Student: What is the starting design, and how does it sit on its target, a host attachment protein from Burkholderiaceae?

Target: MTTISWVVVADGNRARIFETNGLKLDLREIEGFTDPQARTRDPSLRNGEPGQNAMPAQNSPDDTARDQFARMLVDYLDKGRLQQRFTRLRLAIEPRFLGLVRRHMTEETRKLVFDEISGDISKMAPKDIQRHLEQHG

Starting minibinder: SLRERFRRGKRVLRRALKRLAERDDEPVAELIYELNAALVRSINDGTLEPIREGIREVRRRAAEELDEESRREVERIIRRLERALG

Co-folded model of the target and the binder:
Amino acid sequence: MTTISWVVVADGNRARIFETNGLKLDLREIEGFTDPQARTRDPSLRNGEPGQNAMPAQNSPDDTARDQFARMLVDYLDKGRLQQRFTRLRLAIEPRFLGLVRRHMTEETRKLVFDEISGDISKMAPKDIQRHLEQHG
Amino acid sequence: SLRERFRRGKRVLRRALKRLAERDDEPVAELIYELNAALVRSINDGTLEPIREGIREVRRRAAEELDEESRREVERIIRRLERALG
Repeated sequence: MTTISWVVVADGNRARIFETNGLKLDLREIEGFTDPQARTRDPSLRNGEPGQNAMPAQNSPDDTARDQFARMLVDYLDKGRLQQRFTRLRLAIEPRFLGLVRRHMTEETRKLVFDEISGDISKMAPKDIQRHLEQHG
Repeated sequence: SLRERFRRGKRVLRRALKRLAERDDEPVAELIYELNAALVRSINDGTLEPIREGIREVRRRAAEELDEESRREVERIIRRLERALG
């Protein structure tokens, strides 16, 4: 039987999940998420156009939004694990966001991680992601 | 340093996995990915115990699951990894 791996490519604004069979890197994108609160281009933010945009200091809405996005991503991964949609995970997640993701992961999902890859590759086309992952190692 | 030991270990496993993928040697590659998973845990925990446990488990599984030629290849990769980890 073929082992199903998921590859999670993400940063704090976007996550893309790919599926592949066995250890090959024939990536098929199965899901894409965008953090809705990463929208700084939203015209509604221009309601208070005079002056500065909301640039919160330490407990900023951006930090809260990234944490909520990480929780959403982890919930999706946990659901996929429980549904047996994959048996192994490869993470290609930007380091700051990876810290948030790992904080929310259950041990059962964390145990399925067999590789972590450096780099912020979430904006690449799937073929470029595949090439990057092949050259990673 | 521990960080340098982990870097060397990562290189050993990356090279091995690349060769195994080129040969389409799925049974051996599966066990080497188990070593890689253990190394990832060691790096994240900042300790060598997860990779040491992973090595023991992979040796056991290789003896139980693989033919002699494949088991020898796994053992060669493990020895390179141990040398890299110091």

Tutor: Every structure and outcome here is computed, not measured in an assay. The 86-residue binder leans mainly on its second helix. Its Y33, A37 and V40 cover the target's L23, F114, D115 and E116, while its E30, N36 and N44 make polar contacts. R14, on its first helix, meets the target's C-terminus.

Student: The first step is A29->W, in helix 2, where alanine grazes the target's L23. Is this a poorer binder?

Tutor: Yes, it is predicted to be poorer, with no reliable pose. Tryptophan may be too bulky here. The start remains our baseline, the design to beat.

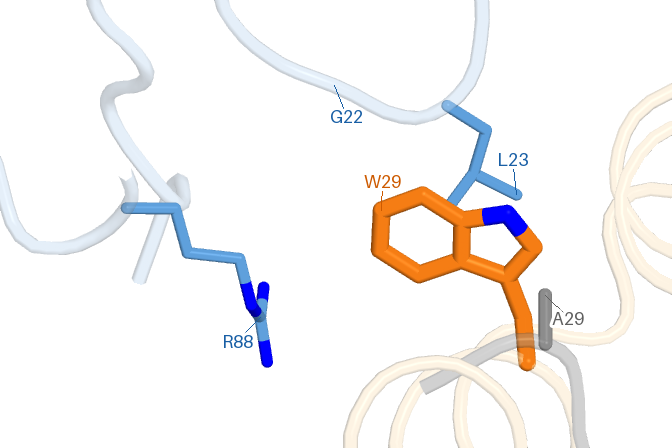
A29->W is shown near target G22, L23 and R88, with the old side chain gray, the new one orange and target residues blue. Only one of the repeated predictions is pictured each time, with dashes for its possible hydrogen bonds; some don't hold up in repeat predictions, and the text doesn't count them.

Student: In helix 2, E30 forms a salt bridge with target R88, and R41 brushes target E107. Does E30->D with R41->T impair binding?

Tutor: Yes, predicted binding is impaired. No clear pose emerges, and this step cannot separate the two mutations.

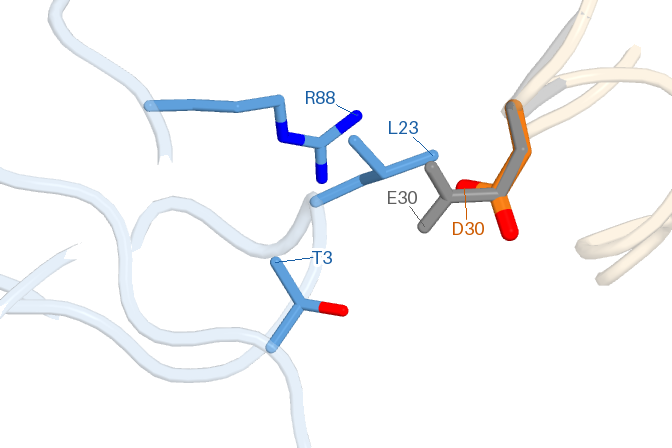
E30->D is laid onto the earlier pose, beside target T3, L23 and R88.

Student: Loop residue E26 skims target G22 and L23, while A37 in helix 2 rests on target F114. Does E26->D with A37->L improve binding?

Tutor: No, predicted binding declines sharply, leaving no dependable pose. Leucine may fit badly against F114, though the loop mutation could contribute.

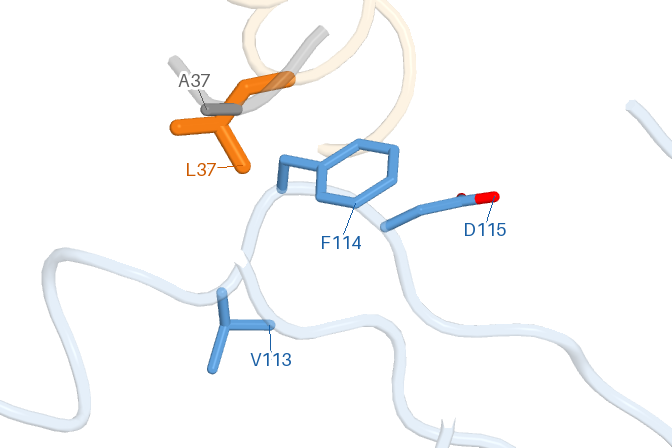
A37->L is shown with target V113, F114 and D115.

Student: Loop residue D24 has no steady contact, and A29 grazes target L23. Would D24->P with A29->L improve our hit?

Tutor: No, it is modelled as a lateral change. L29 settles against L23 without evident benefit, so neither mutation is kept.

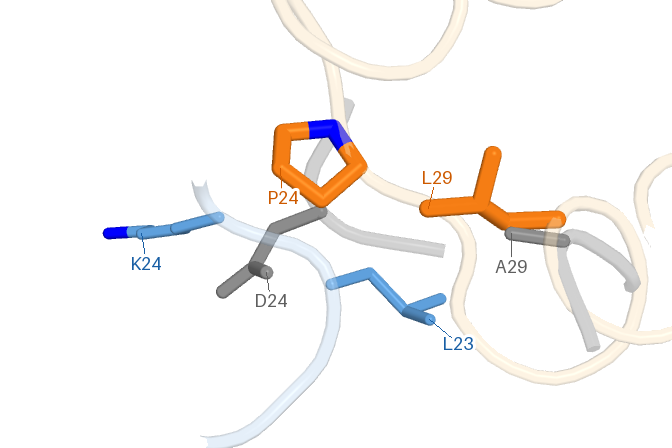
A29->L and D24->P are shown with target L23 and K24.

Student: R41->M alone replaces the arginine brushing target E107. Is that a poorer binder?

Tutor: Yes, poorer in the prediction, and its placement is uncertain. Arginine's positive charge may matter near that glutamate despite the light contact.

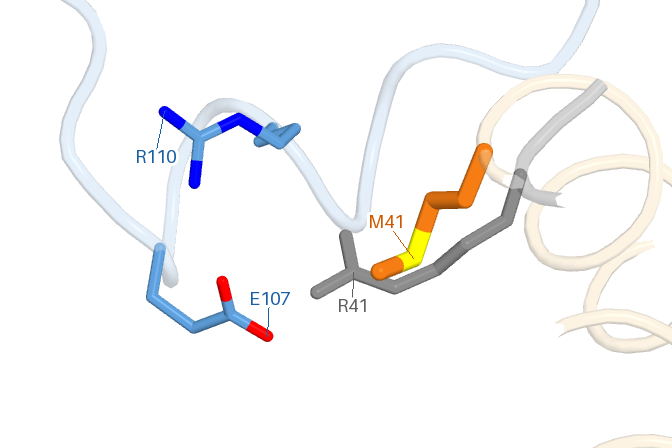
R41->M is shown near target E107 and R110.

Student: N44, in helix 2, lies against target R102 and hydrogen-bonds to target E116. Does N44->H impair binding?

Tutor: No, it improves predicted binding and becomes the baseline. H44 packs against and hydrogen-bonds to both residues, and the pose shifts, bringing binder Y33 onto target D115. Histidine's ring can both donate and accept hydrogen bonds, which probably suits this oppositely charged pair.

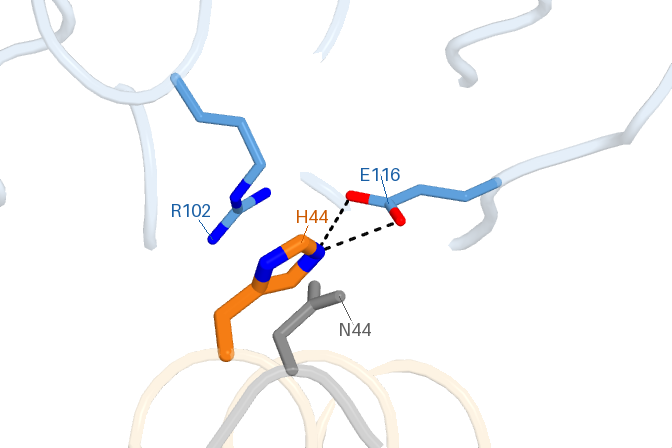
N44->H is shown with target R102 and E116.

Student: A29->F changes the alanine near target L23, and H44->N removes the histidine bridging target R102 and E116. Does the pair improve binding?

Tutor: No, computed binding declines greatly, without a credible pose. Undoing the histidine presumably costs something, and an aromatic ring at 29 may add crowding.

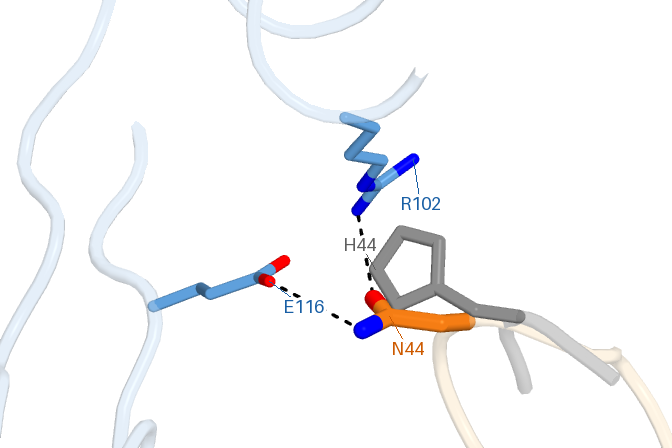
H44->N is shown with target R102 and E116.

Student: In this baseline, E30 touches target L23 and pairs with target R88, while R41 forms a salt bridge with target E107. Would E30->L with R41->L improve our hit?

Tutor: No, a large setback is predicted, with no settled pose. Leucine can form neither salt bridge, a likely cause, though each mutation's share is unknown.

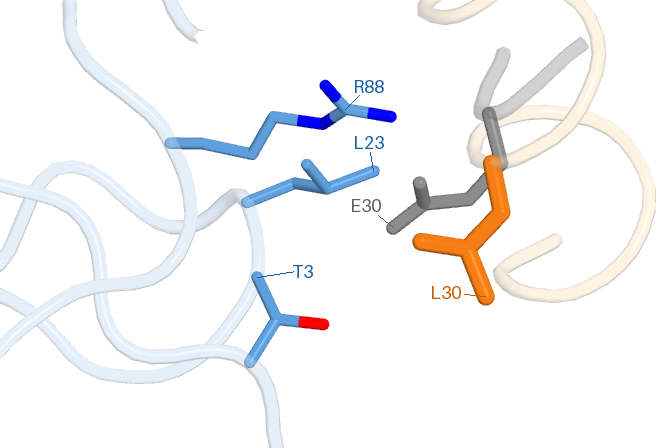
E30->L is shown with target T3, L23 and R88.

Student: N36, in helix 2, hydrogen-bonds to target D115 and the backbone of target F114. Is the N36->M variant a poorer binder?

Tutor: No, it is predicted to be far better, and becomes the baseline. M36 lies against F114 and D115, suggesting that this patch rewards flexible, nonpolar packing over asparagine's hydrogen bonds. The pose also shifts: binder K10 reaches the backbone of target E116, and binder A21 and E26 meet target L23. Binder E30 leaves L23, and Y33 lets go of target R90 and D115.

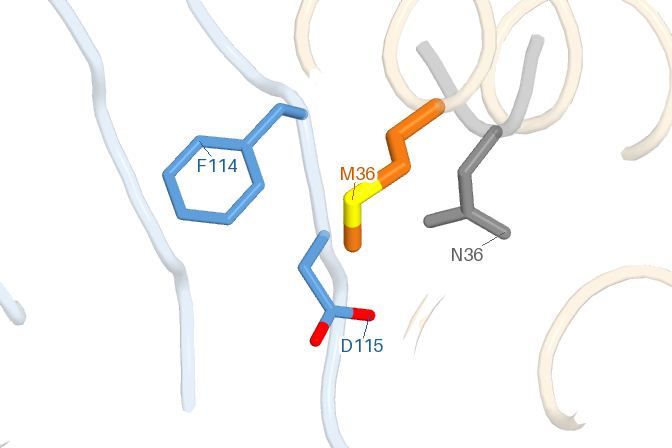
N36->M is shown with target F114 and D115.

Student: S70, in helix 4, has no steady target contact. Does S70->G impair binding?

Tutor: No, predicted binding is left intact, probably because glycine makes no lasting contact either. The baseline stays.

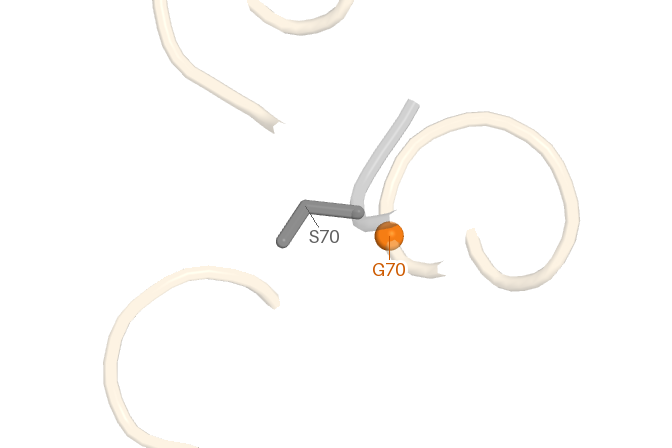
S70->G is shown, with no target residue close enough to draw.

Student: K18, in helix 1, rests on target G137, while P50, in helix 3, has no stable partner on the target. Does K18->Q with P50->E improve binding?

Tutor: No, modelled binding is on a par, and neither is kept. Q18 only brushes target E134 and E50 stays unengaged, so the G137 contact seems dispensable here.

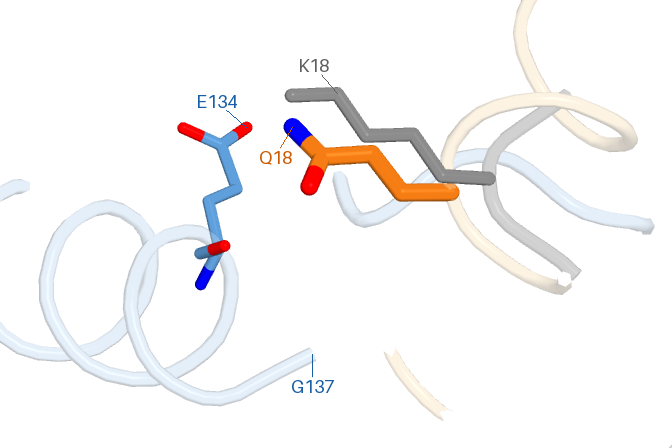
K18->Q is shown with target E134 and G137.

Student: Would A37->D, replacing the alanine on target F114, improve our hit?

Tutor: No, it is a major predicted setback, with no trustworthy pose. Pressing a carboxylate against a nonpolar ring probably strips away its water without compensation.

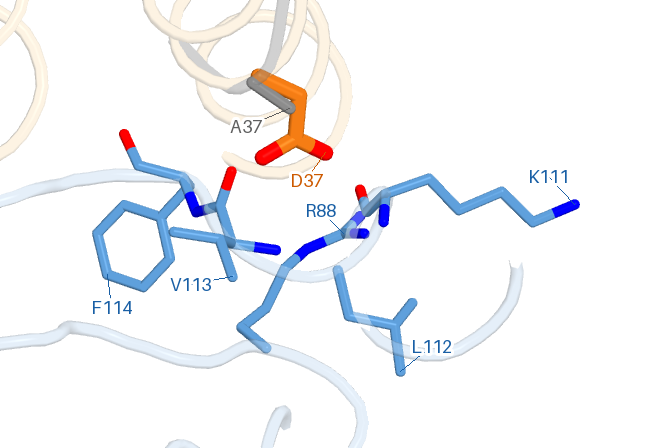
A37->D is laid onto the earlier pose, near target R88, K111 and F114.

Student: A21, in helix 1, touches target L23. Is the A21->L variant a poorer binder?

Tutor: No, it is expected to be equivalent, and the baseline stands. L21 covers target G22 and L23, but binder E26, A29 and Y33 lose L23, apparently an even trade.

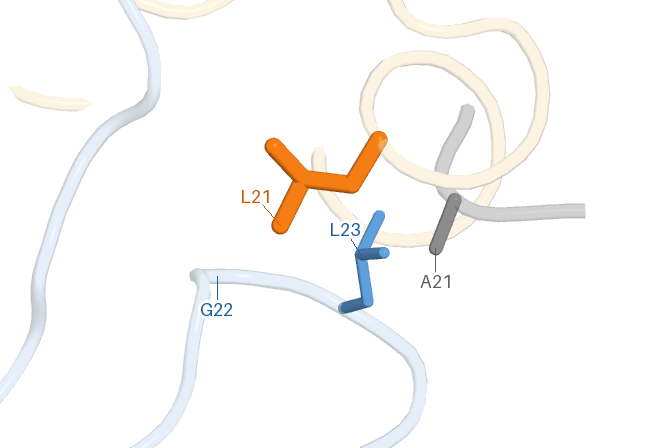
A21->L is shown with target G22 and L23.

Student: Loop residue E26 also leans on target L23. Does E26->N impair binding?

Tutor: No, computed binding holds, though the mutation is not kept. N26 has no steady contact and binder A29 loses L23, while binder L17 gains it. Binder K10 pairs with target D115, but binder R14 nears the like-charged target R90. These changes may cancel.

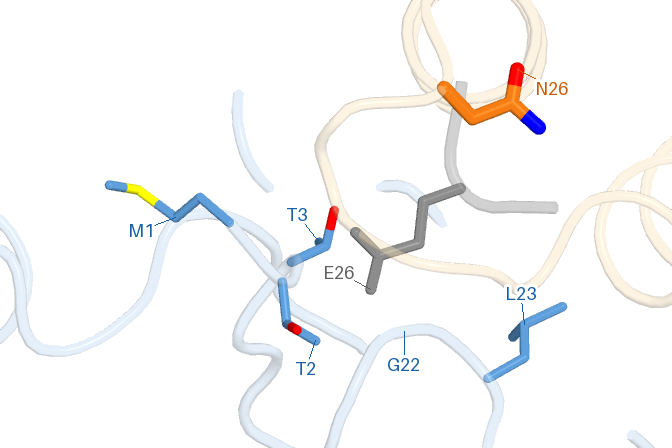
E26->N is shown with target M1, T2, T3, G22 and L23.

Student: Take E26->Y at that L23 contact, plus H44->E where histidine bridges target R102 and E116. Does binding improve?

Tutor: No, predicted binding falls steeply, and no convincing pose remains. Glutamate might repel E116, but the tyrosine could also be responsible.

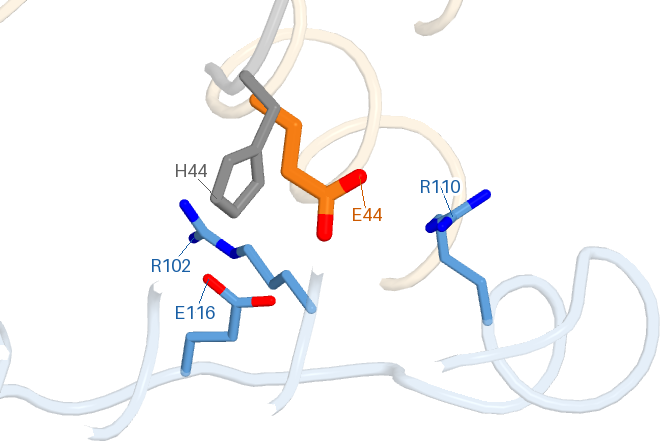
H44->E is shown with target R102, R110 and E116.

Student: Now H44->E comes with A37->R, at the alanine on target F114. Would that improve our hit?

Tutor: No, the prediction is a lateral change, so neither is kept. R37 lies along target L112 and F114. E44 forms a salt bridge with target R110 while remaining near the like-charged E116, and binder V40 loses target D115. Arginine's flexible stem may supply packing while its charge escapes, so size alone does not govern position 37.

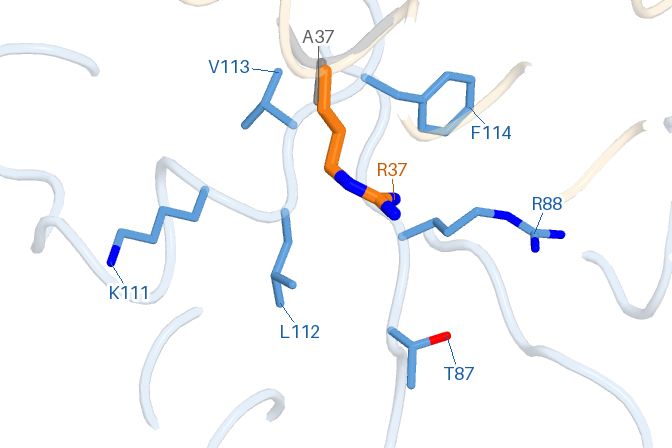
A37->R is shown with target residues including R88, L112 and F114.

Student: E30->D alone shortens the side chain paired with target R88. Is it a poorer binder?

Tutor: No, it is modelled as equivalent, and E30 stays. D30 keeps the salt bridge, and binder K10 gains one with target D115. This points toward R41->T as the earlier problem, although the baseline differs.

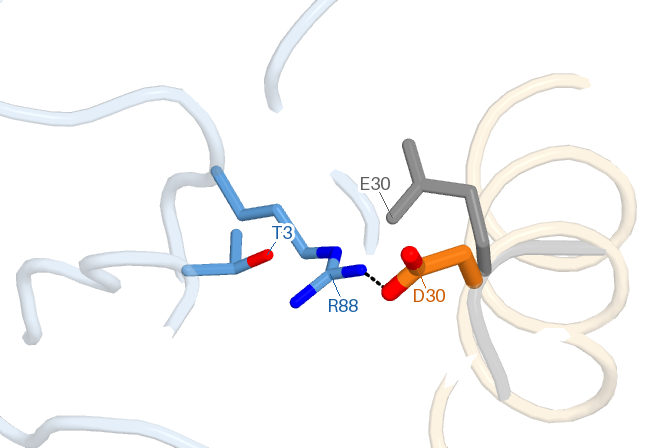
E30->D is shown with target T3 and R88.

Student: R15, in helix 1, just reaches target G137, and loop residue D24 now grazes target L23. Does R15->N with D24->F impair binding?

Tutor: No, it improves predicted binding, and both are kept. Neither new residue contacts the target steadily, so their own contacts do not explain the gain. Binder K18 gains target L23 and a salt bridge with target D115, despite nearing the positive R90. Binder K10, R14 and A21 lose their contacts with target E116, H136 and L23, respectively.

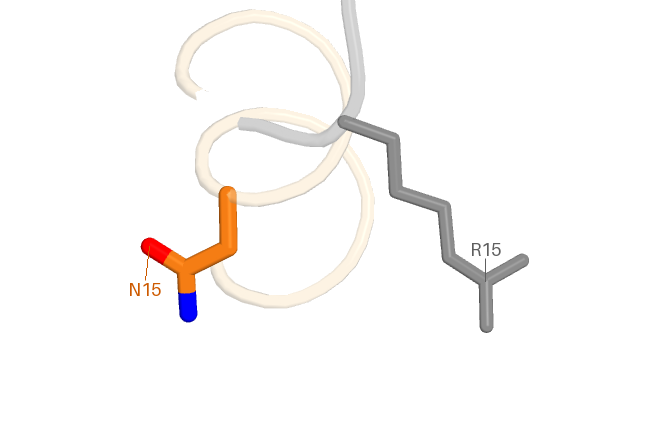
R15->N is shown with the old binder laid onto the new pose and no target residue close enough to draw.

Student: Which design is best overall?

Tutor: The one carrying R15->N, D24->F, N36->M and N44->H. It is predicted to bind far better than the start, with a confidently modelled interface.

Final sequence: SLRERFRRGKRVLRNALKRLAERFDEPVAELIYELMAALVRSIHDGTLEPIREGIREVRRRAAEELDEESRREVERIIRRLERALG

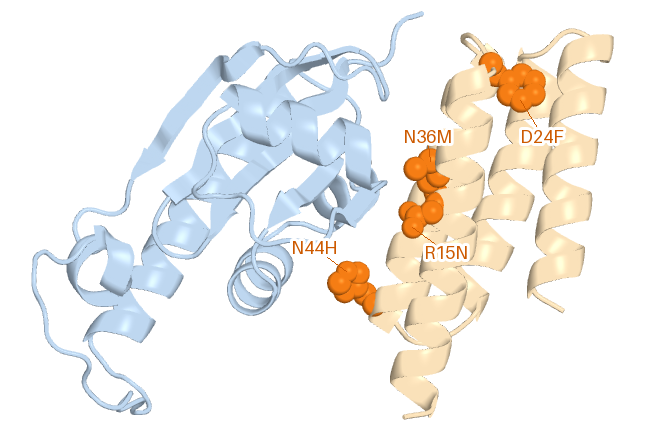
The final complex is shown with the target pale blue, the binder pale orange and side chains that differ from the start as orange spheres.

Student: What does this target want from a binder?

Tutor: The predictions favor nonpolar cover for target F114, supplied by binder Y33, M36, A37 and V40, and histidine at 44 to bridge target R102 and E116. M36 and H44 are the gains isolated by single mutations.

Around that core, they favor complementary charges. Binder E30 and E34 pair with target R88, with aspartate also serving at 30, while binder R14 and K18 pair with target D115. Arginine seems worth keeping at 41, since every variant replacing it fares worse.

They argue against aspartate at 37 and large aromatics at 29. Leucine at 37 and losing the acid at 30 also look risky, though that evidence comes only from paired mutations.